# A nanobody against a Cx9C domain protein

The target was the IMS import disulfide relay-system CHCH-CHCH-like Cx9C domain-containing protein from Saccharomycetales.

Target sequence: MDQTKPGFLDQFLLEDISRHCPHQFLSFHQCMTLPQPDPNQCFQQQVDLTKCIKTSVPSFAKIQNECFGKMQAYEACLKMNKSNTKSCSHELQNLRNCAFGTIDK

Starting nanobody, numbered sequentially along the chain: EVQLLESGGGEVQPGGSLRLSCAASGFTFRGSISSWYRQAPGKQREWVSVIFTDGRTEYAESVKGRFTISRDNAKNTLYLQMSSLRAEDTAVYYCAKTIFRDFQFVYYWGQGTLVTVKP

All structures and outcomes were computed, with effects judged from interface scores and not measured by experiment.

## CDR2 and the first half of CDR3

The first candidate, p.Thr53Asn, scored below the starting design. The binder's Thr53, in CDR2, had rested against target Glu15 and formed a hydrogen bond with target Ser18. Asparagine can also form hydrogen bonds, but it lacks threonine's methyl group and holds its polar atoms farther out, which may have spoiled the fit. The mutant could not be placed reliably on the target, so its contacts were unknown.

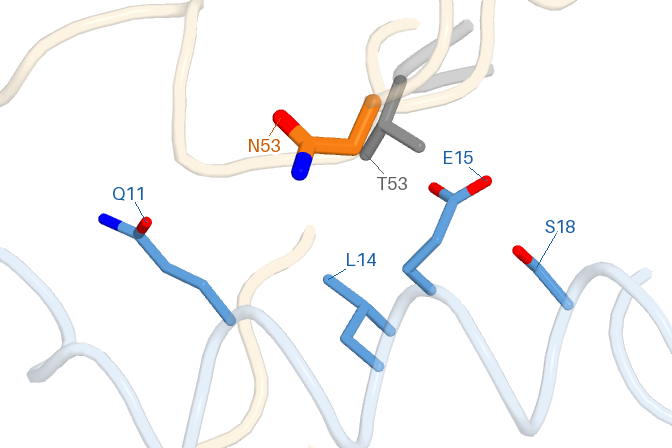
The p.Thr53Asn site, with the old side chain in gray, the new one in orange and target Gln11, Leu14, Glu15 and Ser18 in blue. Each close-up shows one of several predicted models, with close polar atoms joined by dashes; the discussion ignores those that don't recur across predictions.

In CDR3, p.Thr98Gln + p.Phe100Tyr was inferior by the score to the starting design. Binder Thr98 had touched target Phe25 and His29, hydrogen-bonding to the latter, while binder Phe100 lay against target Leu13, Leu14 and Ile17. No dependable model of the new complex emerged. A longer side chain at 98 could have caused crowding, and a hydroxyl at 100 could have been costly to bury among aliphatic residues.

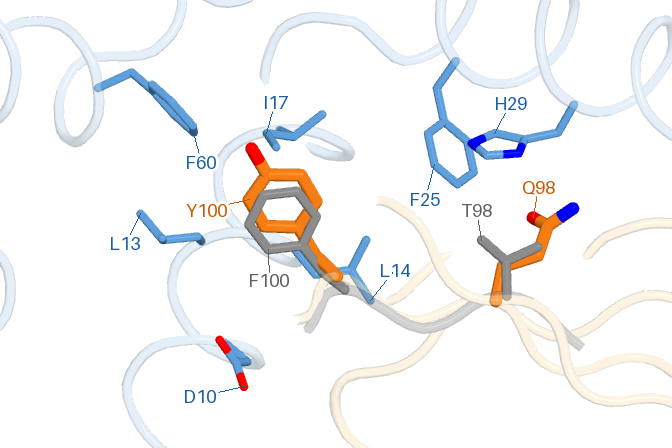
Mutations p.Thr98Gln + p.Phe100Tyr beside target Leu13, Leu14, Ile17, Phe25 and His29.

The candidate p.Phe100Val + p.Asp102Ile also scored below the starting design, and its placement was uncertain. Binder Asp102 had sat close to the like charge of target Asp10, but it also made a salt bridge with target Arg96, touched Leu92 and took part in backbone hydrogen bonds with Asp10 and Tyr74. Isoleucine removed the charge behind both the repulsion and the salt bridge, while valine offered less surface than Phe100 to the target's aliphatic patch. Either loss could have been responsible.

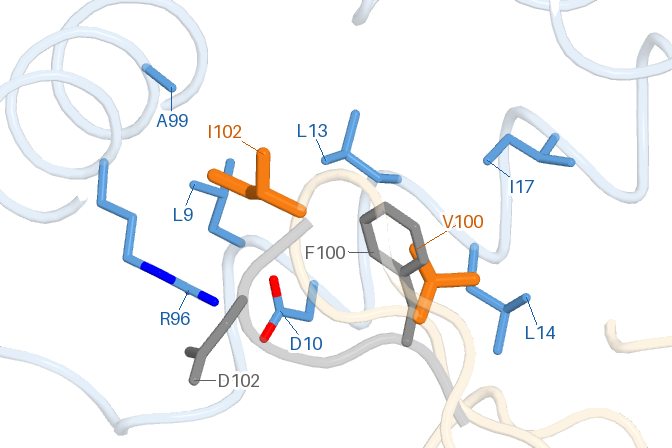
Mutations p.Phe100Val + p.Asp102Ile with target Asp10, Leu13, Leu14, Ile17 and Arg96.

## CDR1 and the middle of CDR3

With p.Gly31Tyr + p.Ile33Thr in CDR1, the nanobody scored about level with the starting design, which was retained. Binder Tyr31 packed against target Gln11, which glycine had only grazed. Binder Thr33 kept isoleucine's contact with target Phe25 but gave up Leu14 and Ser18. Among other shifts, a hydrogen bond appeared between binder Ser35 and target His29, and the one between binder Thr53 and target Ser18 disappeared. Gains and losses seemed to cancel.

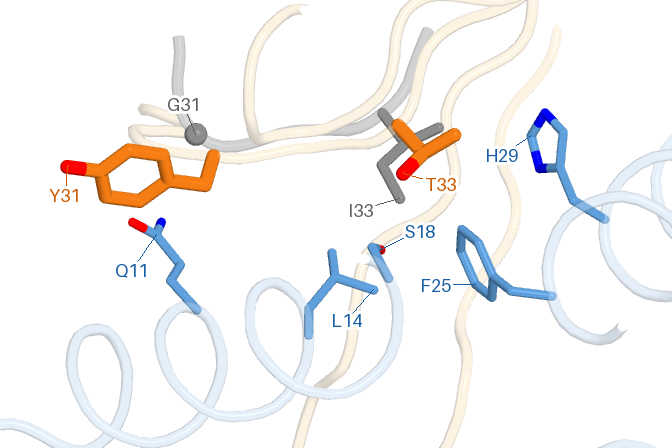
Mutations p.Gly31Tyr + p.Ile33Thr near target Gln11, Leu14, Ser18, Phe25 and His29.

The pair p.Ile33Phe + p.Phe103Lys was inferior by the score to the starting design and gave no trustworthy arrangement. Binder Phe103, in CDR3, had nestled among target Leu9, Leu13, Leu92 and Leu95, surroundings that offer little compensation for burying lysine's charge. A ring in place of binder Ile33 might also have crowded target Leu14, Ser18 and Phe25.

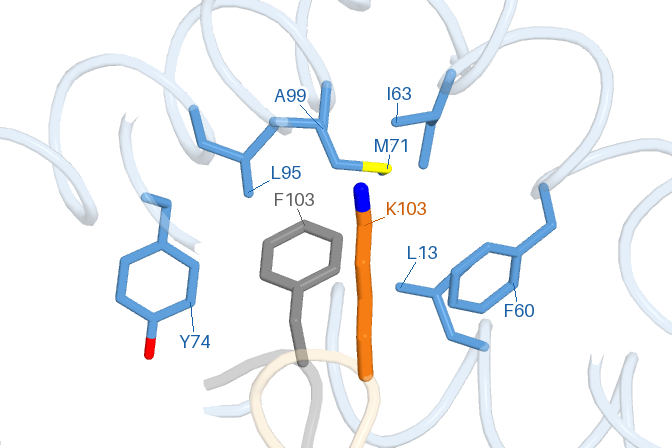
The p.Phe103Lys mutation, superimposed on the earlier design's pose, among target Leu13, Phe60, Tyr74 and Leu95.

## CDR2 and the surface around target Pro22

The candidate p.Arg56Met + p.Ile99Val was roughly equal to the starting design by the score and was not carried forward. In CDR2, methionine exchanged arginine's hydrogen bond to the backbone of target Ser18 for packing against target Pro22, and binder Thr53 also lost its hydrogen bond to Ser18. In CDR3, valine only brushed target Leu14, as isoleucine had. The new nonpolar contact may have offset the lost polar ones.

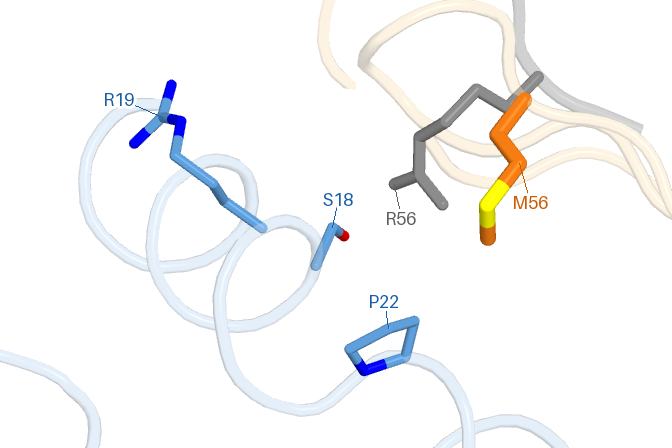
The p.Arg56Met mutation beside target Ser18, Arg19 and Pro22.

The single CDR2 mutation p.Phe52Trp scored above the starting design and became the best design so far. Phenylalanine had packed only against target Pro22, whereas tryptophan also reached Phe25 and Leu26. Binder Val50 lost its own contact with Leu26 in this model. The larger indole ring probably helped by covering more of the nonpolar face of this target helix.

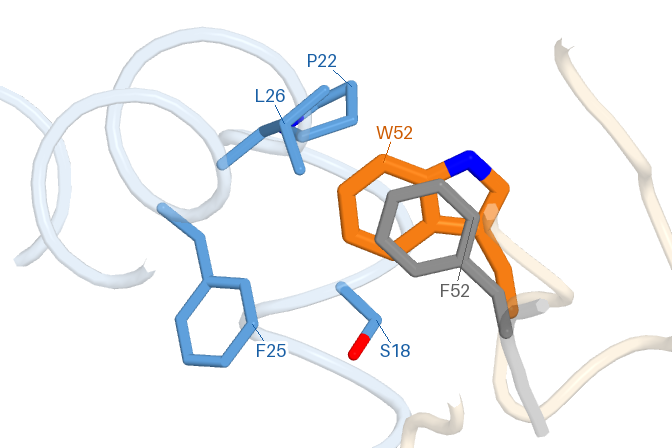
The p.Phe52Trp mutation with target Ser18, Pro22, Phe25 and Leu26.

## The CDR3 phenylalanines and CDR2

Made on the Trp52 design, p.Phe103Met scored below it. The binder's ring had contacted target Leu13, Leu92 and Leu95, and the mutant had no well-defined position on the target. Because methionine is nonpolar too, hydrophobicity alone appeared insufficient here. The site may favor a flat, rigid ring over a flexible chain.

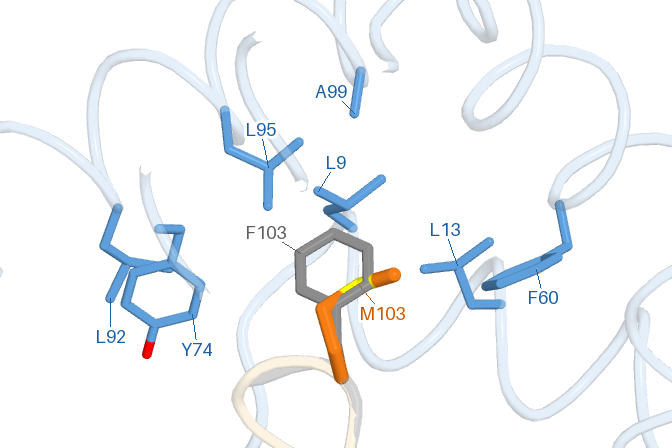
The p.Phe103Met mutation among target Leu9, Leu13, Phe60, Tyr74, Leu92 and Leu95.

By the score, p.Thr53Glu + p.Phe105Pro was inferior to the best design so far. Binder Thr53 had adjoined target Leu14 and Glu15, and binder Phe105 had packed against target Ile17, Phe25, Leu49 and Ile53. The new contacts could not be established. Glutamate may have been repelled by Glu15, while proline both removed a large ring and restricted the CDR3 backbone.

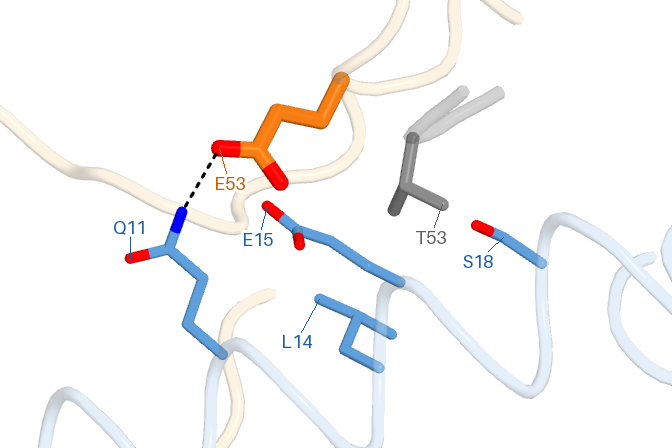
The p.Thr53Glu mutation near target Gln11, Leu14, Glu15 and Ser18.

The candidate p.Trp52Leu + p.Phe100Ser scored far below the best design so far and yielded no reliable complex. It removed the binder's indole from target Pro22, Phe25 and Leu26, and its phenyl ring from target Leu13, Leu14 and Ile17. Reduced cover of both hydrophobic patches was a plausible cause, although the share of each mutation was unknown.

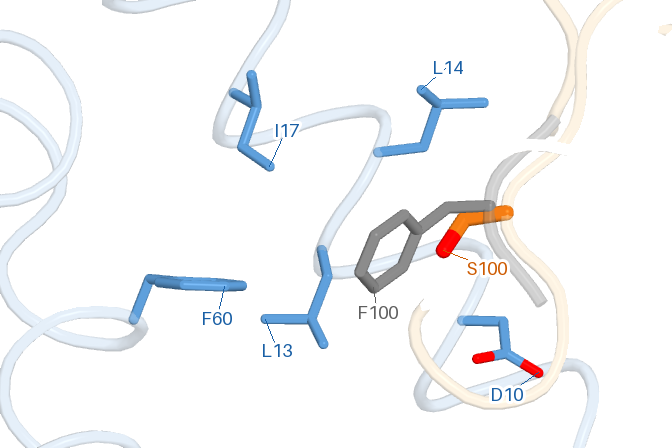
The p.Phe100Ser mutation with target Asp10, Leu13, Leu14, Ile17 and Phe60.

## The rim of the interface

Combining CDR2 and CDR3 mutations, p.Glu58Asp + p.Gln104Arg was superior by the score to the best design so far, and both were kept. Binder Glu58 had skimmed target His23 and Leu26, while the shorter aspartate made no persistent contact. Arg104, like the glutamine before it, hardly reached target Leu78. Elsewhere, binder Phe103 regained contact with target Leu9, but the mutated residues' own contacts did not explain the gain.

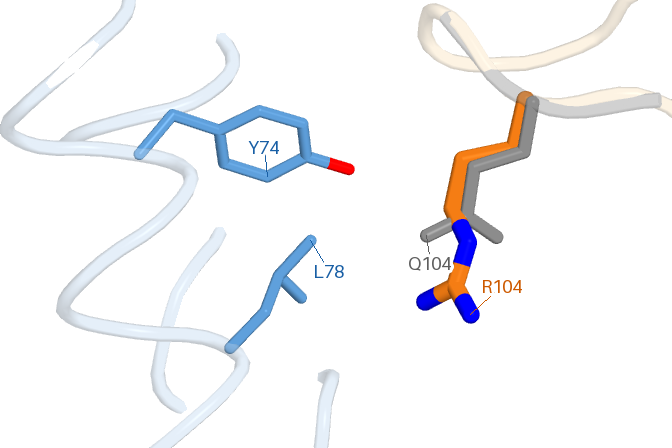
The p.Gln104Arg mutation beside target Tyr74 and Leu78.

In CDR1, p.Ser32Ala scored above that design and was carried forward in turn. Both serine and alanine made only glancing contact with target Leu14, though binder Phe103 now also packed against target Phe60. The benefit was presumably indirect, perhaps a small change in how the loops settled.

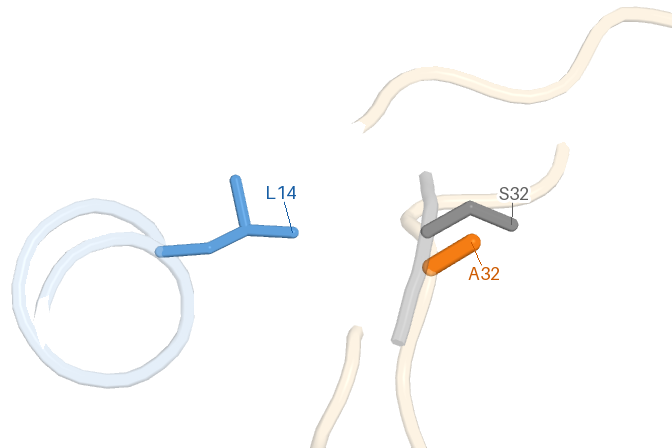
The p.Ser32Ala mutation next to target Leu14.

## The pocket around binder Phe103

The candidate p.Phe103Trp was inferior by the score to the best design so far. Phenylalanine had been enclosed by target Leu9, Leu13, Phe60, Tyr74, Leu92 and Leu95; tryptophan added Ile63 but lost Leu9 and Leu92. Binder Phe100 also parted from target Ile17, and binder Asp102 lost its backbone hydrogen bond with target Asp10. The bulkier ring seemed to fit only by displacing its neighbors in the loop.

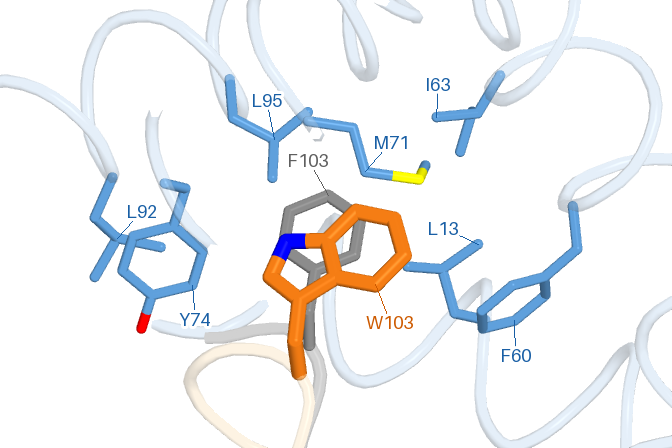
The p.Phe103Trp mutation among target Leu13, Phe60, Ile63, Tyr74, Leu92 and Leu95.

At the same position, p.Phe103Tyr scored far below the best design so far. Tyrosine kept target Leu13, Phe60 and Leu95 and reached Met71, but lost Leu9, Tyr74 and Leu92. Binder Phe100 and Phe105 drew away from target Phe60 and Ile53, respectively, and the backbone hydrogen bond between binder Asp102 and target Tyr74 vanished. A hydroxyl with no evident partner in this oily pocket probably forced the ring to sit differently.

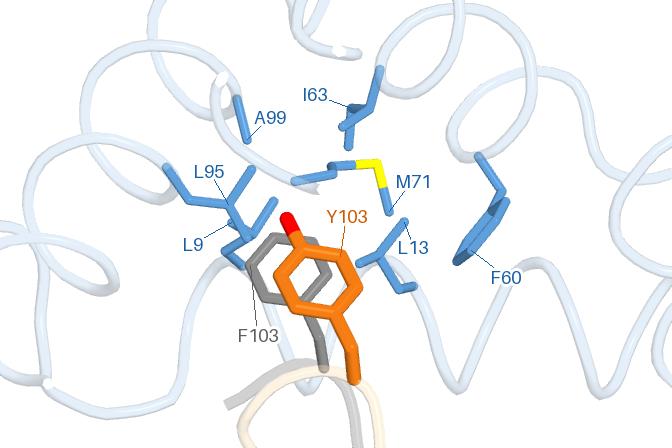
The p.Phe103Tyr mutation among target Leu9, Leu13, Phe60, Met71 and Leu95.

## The loop flanks, the pocket and target His29

The pair p.Arg56Thr + p.Arg104Tyr was far inferior by the score to the best design so far, and its binding geometry was unresolved. Binder Arg56 had hydrogen-bonded to the backbone of target Ser18, which threonine was probably too short to reach. Binder Arg104 had lain loosely by target Tyr74, Leu78 and Thr85. Since the earlier Met56 candidate had lost the same bond without a net penalty, the tyrosine or the removal of both positive charges may have mattered too.

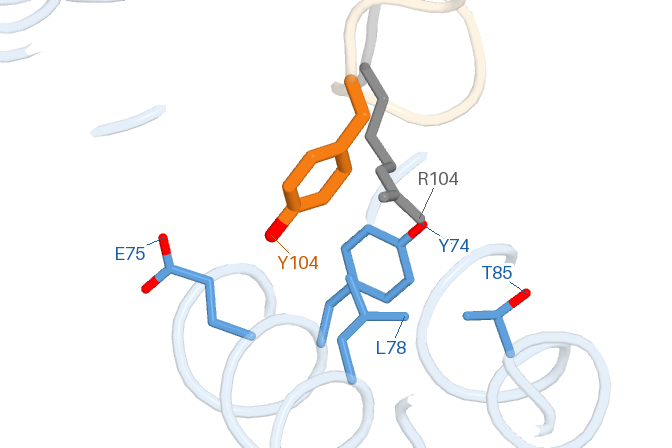
The p.Arg104Tyr mutation near target Tyr74, Glu75, Leu78 and Thr85.

Within CDR3, p.Arg101Leu + p.Tyr107Phe scored above the best design so far and replaced it. Binder Arg101 had scarcely met target Asp10, whereas leucine packed against target Thr4. Binder Tyr107 had rested on target His29, and phenylalanine extended this contact to Phe25 and Phe28. Binder Tyr37 and Ile99 also gained contacts with target Gln30 and Pro6, respectively. Dropping the hydroxyl may have let the ring settle into the aromatic patch, but the leucine could equally have contributed.

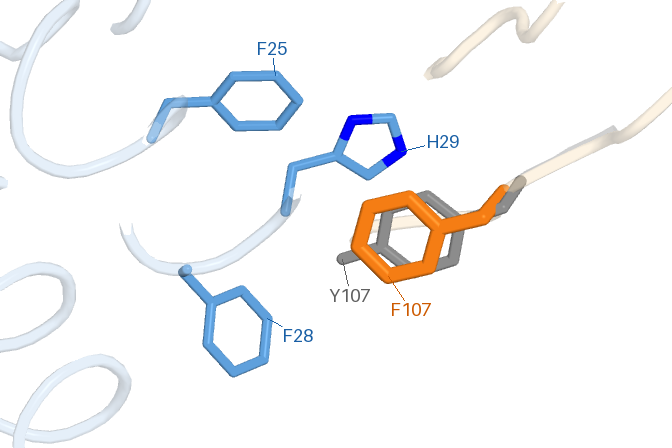
The p.Tyr107Phe mutation with target Phe25, Phe28 and His29.

Against this new design, p.Ser35Thr + p.Phe103Arg was far inferior by the score. Binder position 35, in CDR1, stayed marginal, with threonine just grazing target Leu26 and His29. Arg103 made a backbone hydrogen bond with target Asp10 but kept only Phe60 of the ring's packing partners. Binder Phe100 shifted from target Phe60 to Asp10, and binder Asp102 lost target Tyr74 and Leu92. A charge ill suited to the hydrophobic pocket was the likelier cause, though it was not tested alone.

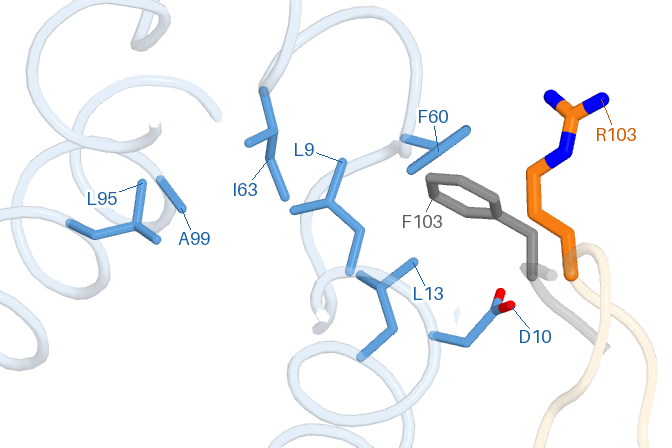
The p.Phe103Arg mutation with target Leu9, Asp10, Leu13, Phe60 and Leu95.

The candidate p.Asp58Glu + p.Phe107Tyr, which restored two starting residues, scored far below the best design so far. Binder Glu58 made only faint contact with target Leu26, where aspartate had made no steady one. Tyr107 kept target His29 but traded Phe25 and Phe28 for Met32, and the binder's framework Trp109 lost His29. This was consistent with a preference for phenylalanine at 107, without excluding an effect at 58.

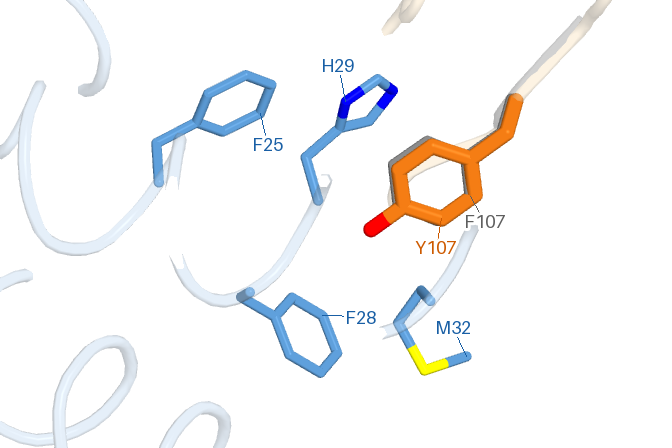
The p.Phe107Tyr mutation beside target Phe25, Phe28, His29 and Met32.

## The whole interface

The best design overall carried p.Ser32Ala + p.Phe52Trp + p.Glu58Asp + p.Arg101Leu + p.Gln104Arg + p.Tyr107Phe. It scored far above the starting design, and its interface was predicted with confidence.

Final sequence: EVQLLESGGGEVQPGGSLRLSCAASGFTFRGAISSWYRQAPGKQREWVSVIWTDGRTDYAESVKGRFTISRDNAKNTLYLQMSSLRAEDTAVYYCAKTIFLDFRFVFYWGQGTLVTVKP

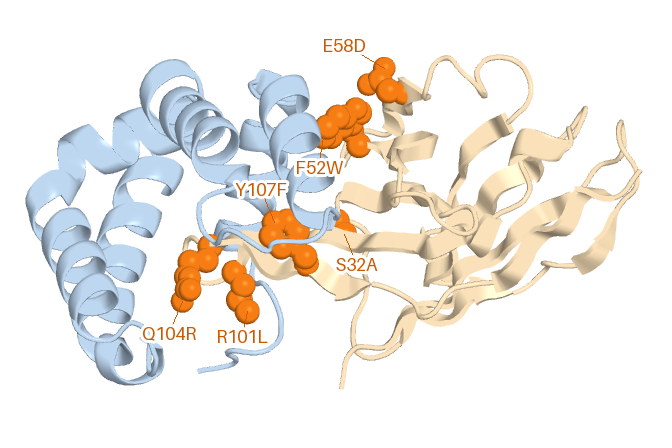
The final complex, with the target in pale blue, the binder in pale orange and the side chains that differ from the start as orange spheres.

The predictions favored a binder that laid aromatic rings along the target's hydrophobic helices. In CDR3, Phe100 covered target Leu13, Leu14, Ile17 and Phe60, Phe103 filled the leucine-rich pocket, and Phe105 and Phe107 both met target Phe25. In CDR2, the surface from target Pro22 to Leu26 favored the larger Trp52 over phenylalanine. Around this core, the favored design kept a compact Thr53, the salt bridge from Asp102 to target Arg96, and hydrogen bonds from Tyr37, Arg56 and Arg104 to target His29, Ser18 and Thr85, respectively. Only Trp52 and Ala32 earned individual credit; Asp58 with Arg104, and Leu101 with Phe107, were favored as pairs.

The clearest thing to avoid was replacing binder Phe103, where flexible, larger and hydroxyl-bearing side chains each scored below it, as did the pairs that put a charge there. The predictions also disfavored asparagine at 53 and, on the evidence of paired mutations only, replacing Phe100, Asp102 or Phe105 or returning a hydroxyl to position 107.